# Side chains at the interface of a minibinder and a STAS domain-containing protein

The target is a STAS domain-containing protein.

Target sequence: MPSIATMAETLCALPLDGEIVLDVSALAAPDLSVVQLIHSLRSEATAQGGDVRLSAPAGEALTALLHRGGFTDAMTPDDNAFWFHGVPLQ

Starting binder: SPLNAPPNSIRFRKRAGGRVVDAELTIRPQSRTRVAVTMTTTERGVVRRYLLSAPLTDLAGLALQILARL

Nothing here is measured in a laboratory: every structure and every outcome is a computed prediction.

## The first strand

Trial 1 changes the binder's isoleucine 10 to histidine and arginine 11 to valine, both in its first strand. Ile10 rests against target Leu22, Leu27 and Ile38, while Arg11 pairs its backbone with target Asp23. The predicted effect is strongly unfavorable, and the variant has no reliable placement on the target. A polar ring among those hydrocarbon side chains is a plausible cause, though the two substitutions cannot be separated.

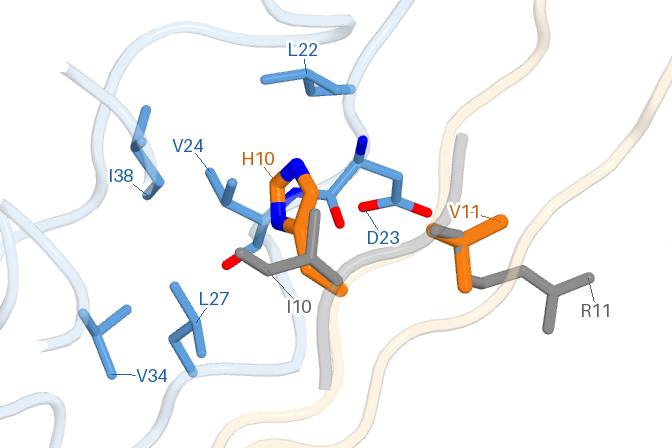
Isoleucine 10 to histidine and arginine 11 to valine, overlaid on the earlier pose, with old side chains gray, new ones orange, and target residues including Leu22, Asp23, Leu27 and Ile38 blue. Dashes in these pictures mark polar contacts in a single prediction; a bond that most other predictions lack is treated as absent in the text.

Trial 2 changes serine 9 to isoleucine, at a strand position that only grazes target Asp23, Ala26 and Leu27. Against the starting design the prediction is better, and this variant becomes the incumbent. Ile9 lies against Ala26 and hydrogen bonds to it, backbone to backbone. Binder Asn8 gains contacts with target Ala28 and Ala29, although binder Ile10 loses target Leu22. Beta-branched residues favor extended backbones, so isoleucine may steady the strand beside this target loop.

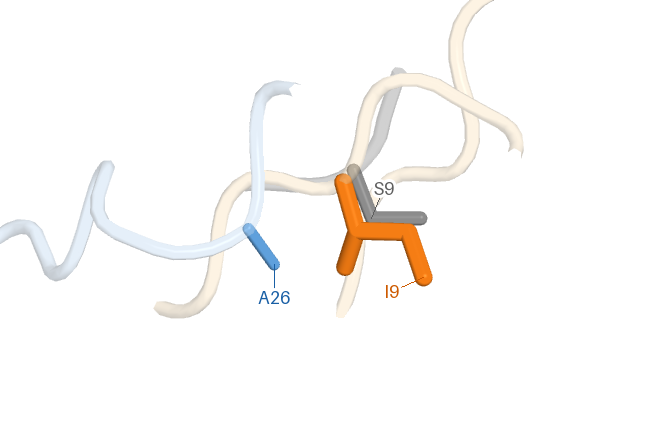
Serine 9 to isoleucine, beside target Ala26.

## The helix and the sheet

Trial 3 changes leucine 59 to threonine in the binder's helix, where the leucine touches target Ser33 and Gln36. The swap should leave an equally good binder, and the incumbent stays. Thr59 keeps Gln36 and hydrogen bonds to target Ser40, as does the backbone of binder Ala60. Polar contacts may make up for the smaller hydrophobic surface.

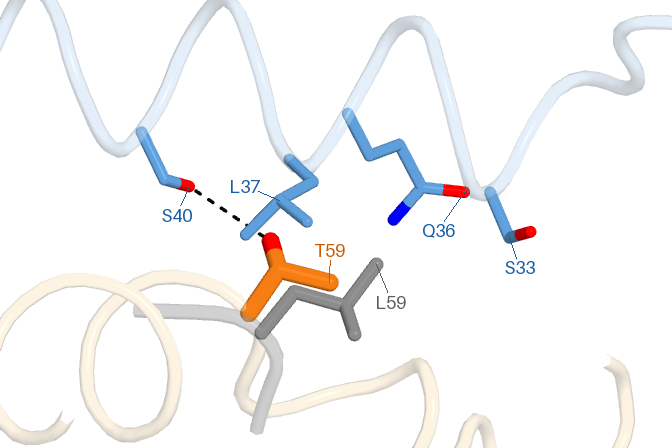
Leucine 59 to threonine, with target Ser33, Gln36, Leu37 and Ser40.

Trial 4 combines isoleucine 66 to leucine with leucine 70 to phenylalanine. Ile66, in the helix, meets target Leu37 and Leu41, and the terminal Leu70 just brushes target Ile20. The pair is predicted to bind far less tightly, and no dependable complex emerges. Both substitutions preserve hydrophobicity, which suggests a problem of shape at one position or both.

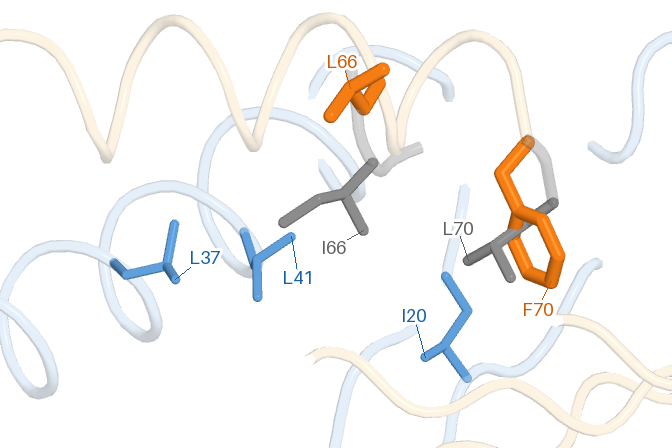
Isoleucine 66 to leucine and leucine 70 to phenylalanine, overlaid on the earlier pose with target Ile20, Leu37 and Leu41.

Trial 5 changes asparagine 8 to serine and phenylalanine 12 to glutamine in the first strand. Asn8 touches target Leu27 and Ala29 and hydrogen bonds to the backbone of Ala28 and Ala29, while Phe12 covers target Ile20, Leu22 and Leu41. The computed call is strongly unfavorable, with the binder's position left uncertain. Serine may be too short to reach the loop, or glutamine too polar for the hydrophobic patch.

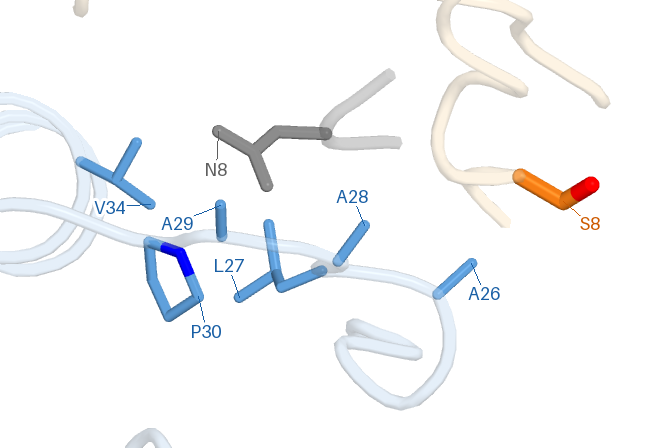
Asparagine 8 to serine, overlaid on the earlier pose with target Ala26 through Pro30 and Val34.

Trial 6 changes threonine 38 to valine in the binder's third strand, a site without persistent target contact. The prediction is level with the incumbent, which is retained. Valine has a similar shape and also stays clear of the target, which probably explains the indifference.

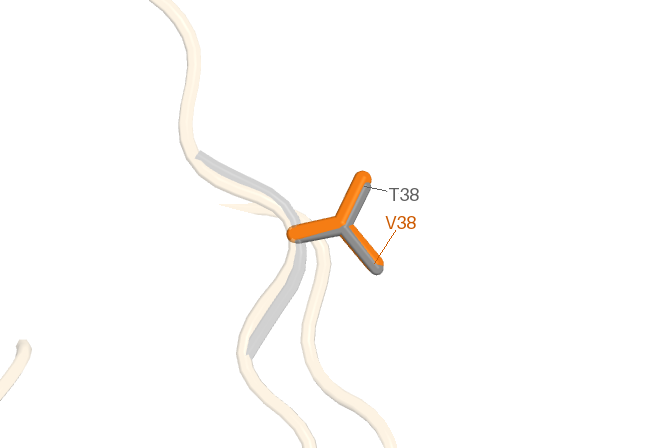
Threonine 38 to valine, with no target residue near enough to draw.

Trial 7 changes isoleucine 9 to tryptophan and alanine 63 to leucine. Ile9 pairs with target Ala26, and Ala63, in the helix, sits against target Ser40 and Leu41. Together they are expected to make a much weaker binder, for which no credible pose appears. Both add bulk, so crowding at either site could be responsible.

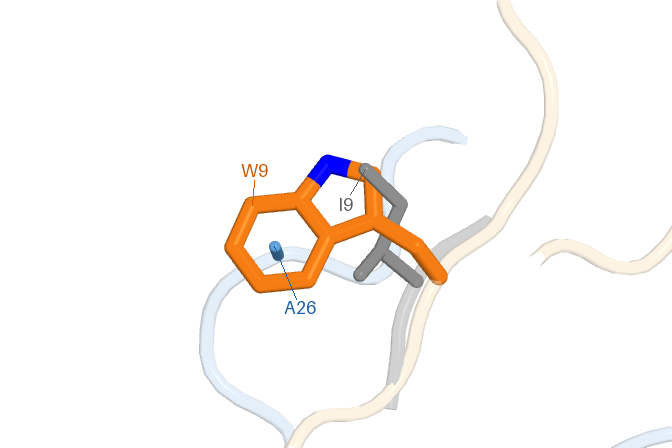
Isoleucine 9 to tryptophan, overlaid on the earlier pose beside target Ala26.

Trial 8 changes leucine 70 to asparagine at the binder's C-terminus, which only skims target Ile20. Predicted binding is far weaker, and the complex cannot be modelled with confidence. So slight a contact does not explain so large a loss. Leucine may support the binder's own fold, but that is conjecture.

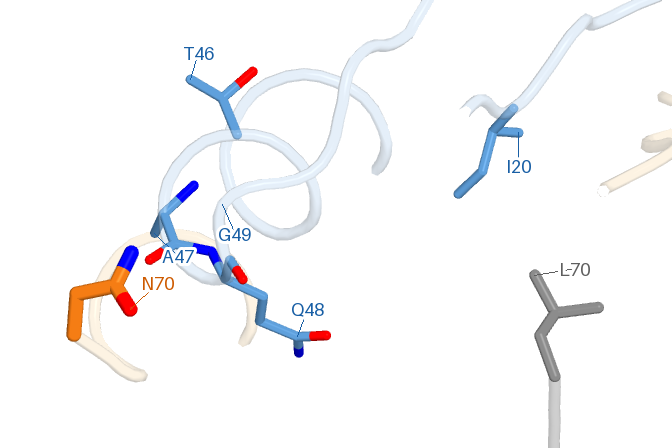
Leucine 70 to asparagine, overlaid on the earlier pose with target Ile20 and Thr46 through Gly49.

Trial 9 changes phenylalanine 12 to isoleucine and valine 35 to leucine. Phe12 lies across target Ile20, Leu22 and Leu41, whereas Val35, in the third strand, has no lasting contact. The predicted effect is favorable, and both substitutions join Ile9 in the new incumbent. Ile12 keeps only Leu22, while Leu35 reaches target Ser33. The gain could come from a better strand former at 12, the longer reach at 35, or both.

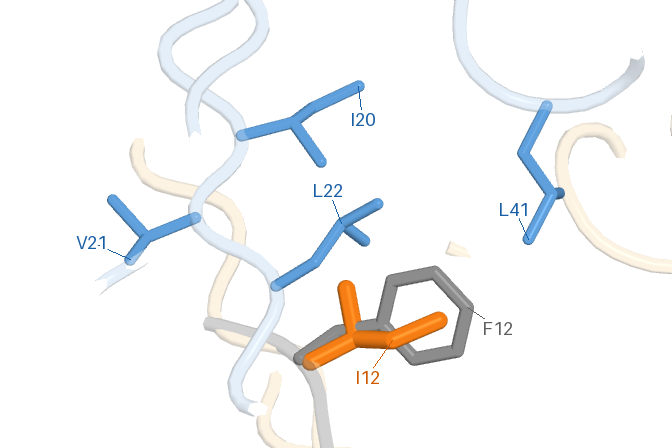
Phenylalanine 12 to isoleucine, with target Ile20, Val21, Leu22 and Leu41.

Trial 10 changes leucine 59 to serine and leucine 67 to valine, both in the helix. Leu59 touches target Gln36, and Leu67 touches target Leu41, Glu44 and Ala45. The variant is computed to be about equivalent to the incumbent and is not carried forward. Ser59 keeps Gln36 and hydrogen bonds to target Ser40, while Val67 retains only Glu44. Each change may be harmless, or their effects may cancel.

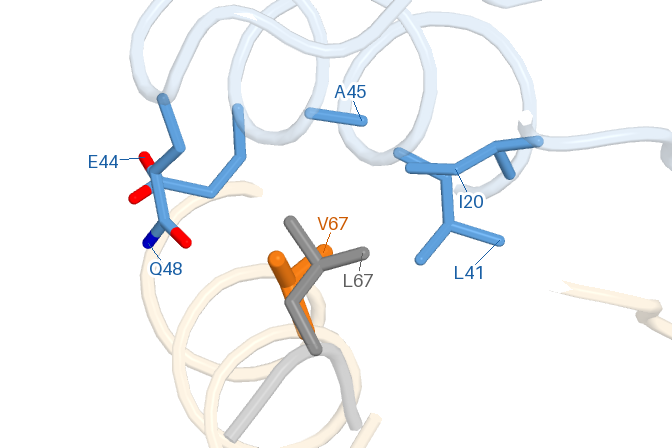
Leucine 67 to valine, with target Ile20, Leu41, Glu44, Ala45 and Gln48.

Trial 11 changes leucine 51 to glutamate in the fourth strand, where the leucine does not engage the target. This should leave binding about as strong in the model, so the incumbent stands. Glu51 makes no sustained contact either, and its charge presumably lies outside the interface.

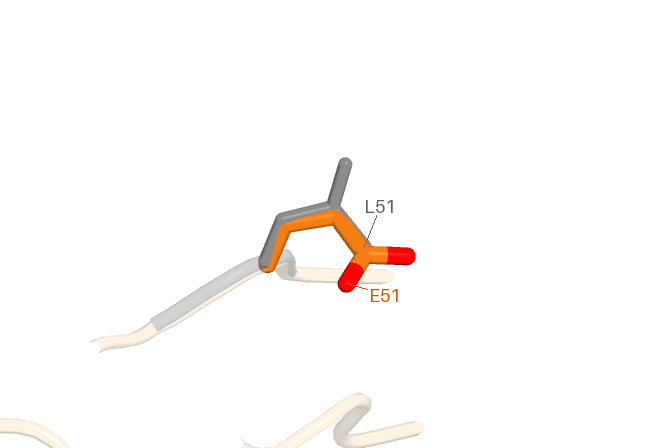
Leucine 51 to glutamate, with no target residue within drawing range.

Trial 12 changes leucine 62 to glutamine, at a helix position resting on target Leu37. The binder is predicted to hold the target much less tightly. Gln62 has no stable contact and the pose shifts: binder Ile10 leaves target Leu27, and binder Ala60 replaces Ala63 against target Ser40. Hydrophobic packing on Leu37 seems to help hold the binder in register.

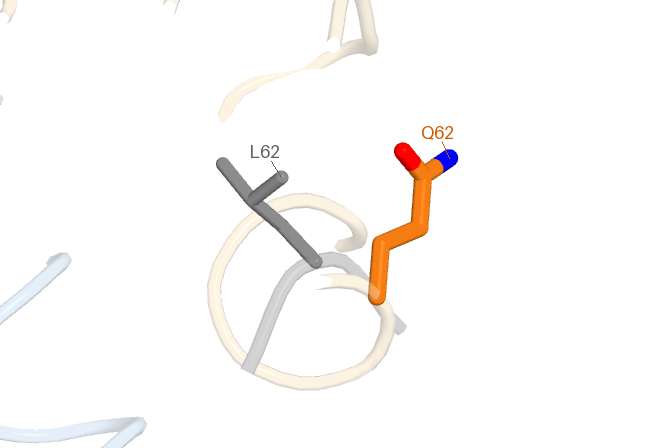
Leucine 62 to glutamine, with the old binder overlaid on the new pose and no target residue near enough to draw.

## The ends of the first strand

Trial 13 changes asparagine 8 to aspartate. Asn8 touches target Leu27 and Ala29 and hydrogen bonds to the Ala28 and Ala29 backbone. The computed effect is neutral, and Asn8 is kept. Asp8 preserves those hydrogen bonds and lies against target Leu27 and Pro30. Both side chains offer an oxygen at the same reach, probably to accept bonds from the loop's amides.

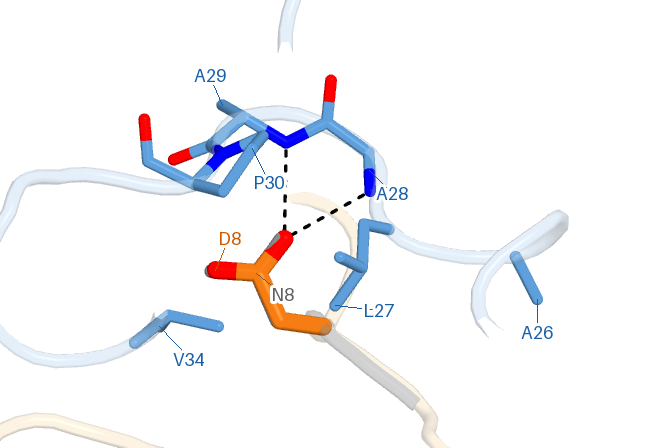
Asparagine 8 to aspartate, with target Ala26 through Pro30 and Val34.

Trial 14 changes alanine 5 to glutamate and alanine 16 to serine. Binder Ala5 is in a loop without regular target contact, and Ala16, in the first strand, hardly reaches target Asp17 and Gly18. The prediction matches the incumbent, which remains. The contacts are unchanged, suggesting that both sites are peripheral.

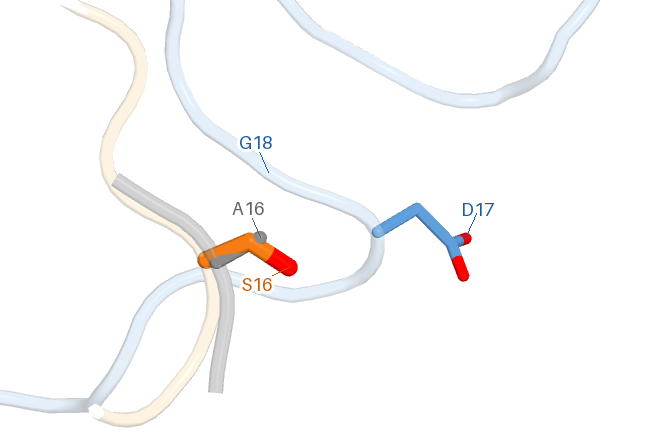
Alanine 16 to serine, beside target Asp17 and Gly18.

Trial 15 changes arginine 13 to alanine and lysine 14 to glycine. Arg13 pairs its backbone with target Val21, and Lys14 leans on target Ile20. The result is expected to bind about equally well and is not adopted. Ala13 keeps the pairing, which needs no long side chain. Gly14 scarcely meets target Glu19 and Ile20, but contacts gained elsewhere, including binder Ile10 with target Leu22, may compensate.

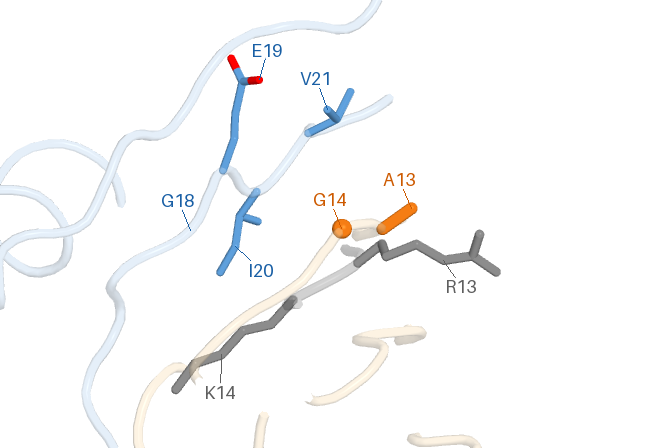
Arginine 13 to alanine and lysine 14 to glycine, with target Gly18 through Val21.

## The middle of the helix

Trial 16 changes alanine 63 to leucine alone, where the alanine's methyl group meets target Ser40 and Leu41. Predicted binding is weaker, and Ala63 stays. The pose shifts, taking Leu63 to target Val34 and Leu37. Binder Arg11 gains a salt bridge with target Asp23, but binder Asn8, Ile9 and Ile10 each lose packing against the target loop. Leucine appears too large for the original site. It may have contributed to the loss in trial 7, though the effect of Trp9 alone remains unknown.

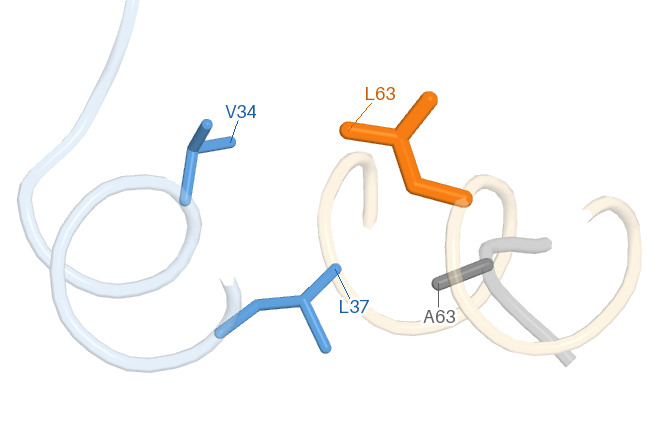
Alanine 63 to leucine, with the old binder overlaid on the new pose beside target Val34 and Leu37.

## The whole interface

The best design is that of trial 9, carrying serine 9 to isoleucine, phenylalanine 12 to isoleucine and valine 35 to leucine. Its predicted binding ranks far above the start, and its interface is modelled with confidence.

Final binder: SPLNAPPNIIRIRKRAGGRVVDAELTIRPQSRTRLAVTMTTTERGVVRRYLLSAPLTDLAGLALQILARL

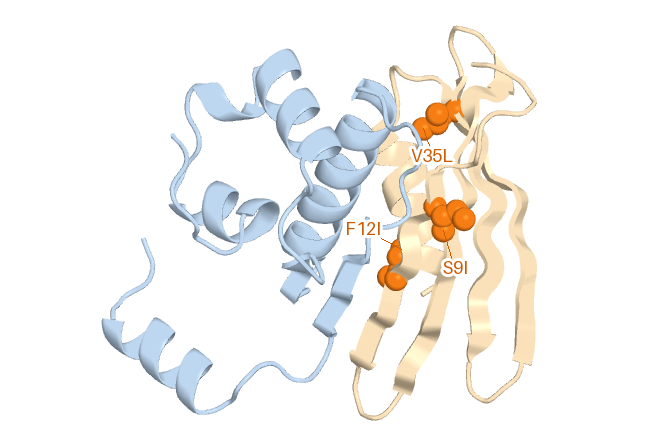
The final complex, with the target pale blue, the binder pale orange, and side chains that differ from the start as orange spheres.

The predictions favor a binder whose first strand pairs with the target backbone, joining binder positions 9, 11, 13 and 15 to target Ala26, Asp23, Val21 and Glu19. Along that strand they favor asparagine or aspartate at 8 and isoleucine over serine at 9. Hydrophobic residues at 10 and 12 also appear preferred, although that evidence comes from paired substitutions, and Ile12 is supported only together with Leu35.

In the binder's helix, they favor leucine at 62 against target Leu37 and a small residue at 63 against target Ser40 and Leu41. Binder Leu70 is best retained, and probably Ile66 too. Position 59 accepts leucine or a small hydroxyl side chain, and the substitutions tried at 5, 13, 14, 16, 38, 51 and 67 make little difference. The predictions argue against bulk at 63, polar amides at 62 or 70 and, less certainly, polar side chains facing the target's hydrophobic patch around Leu22.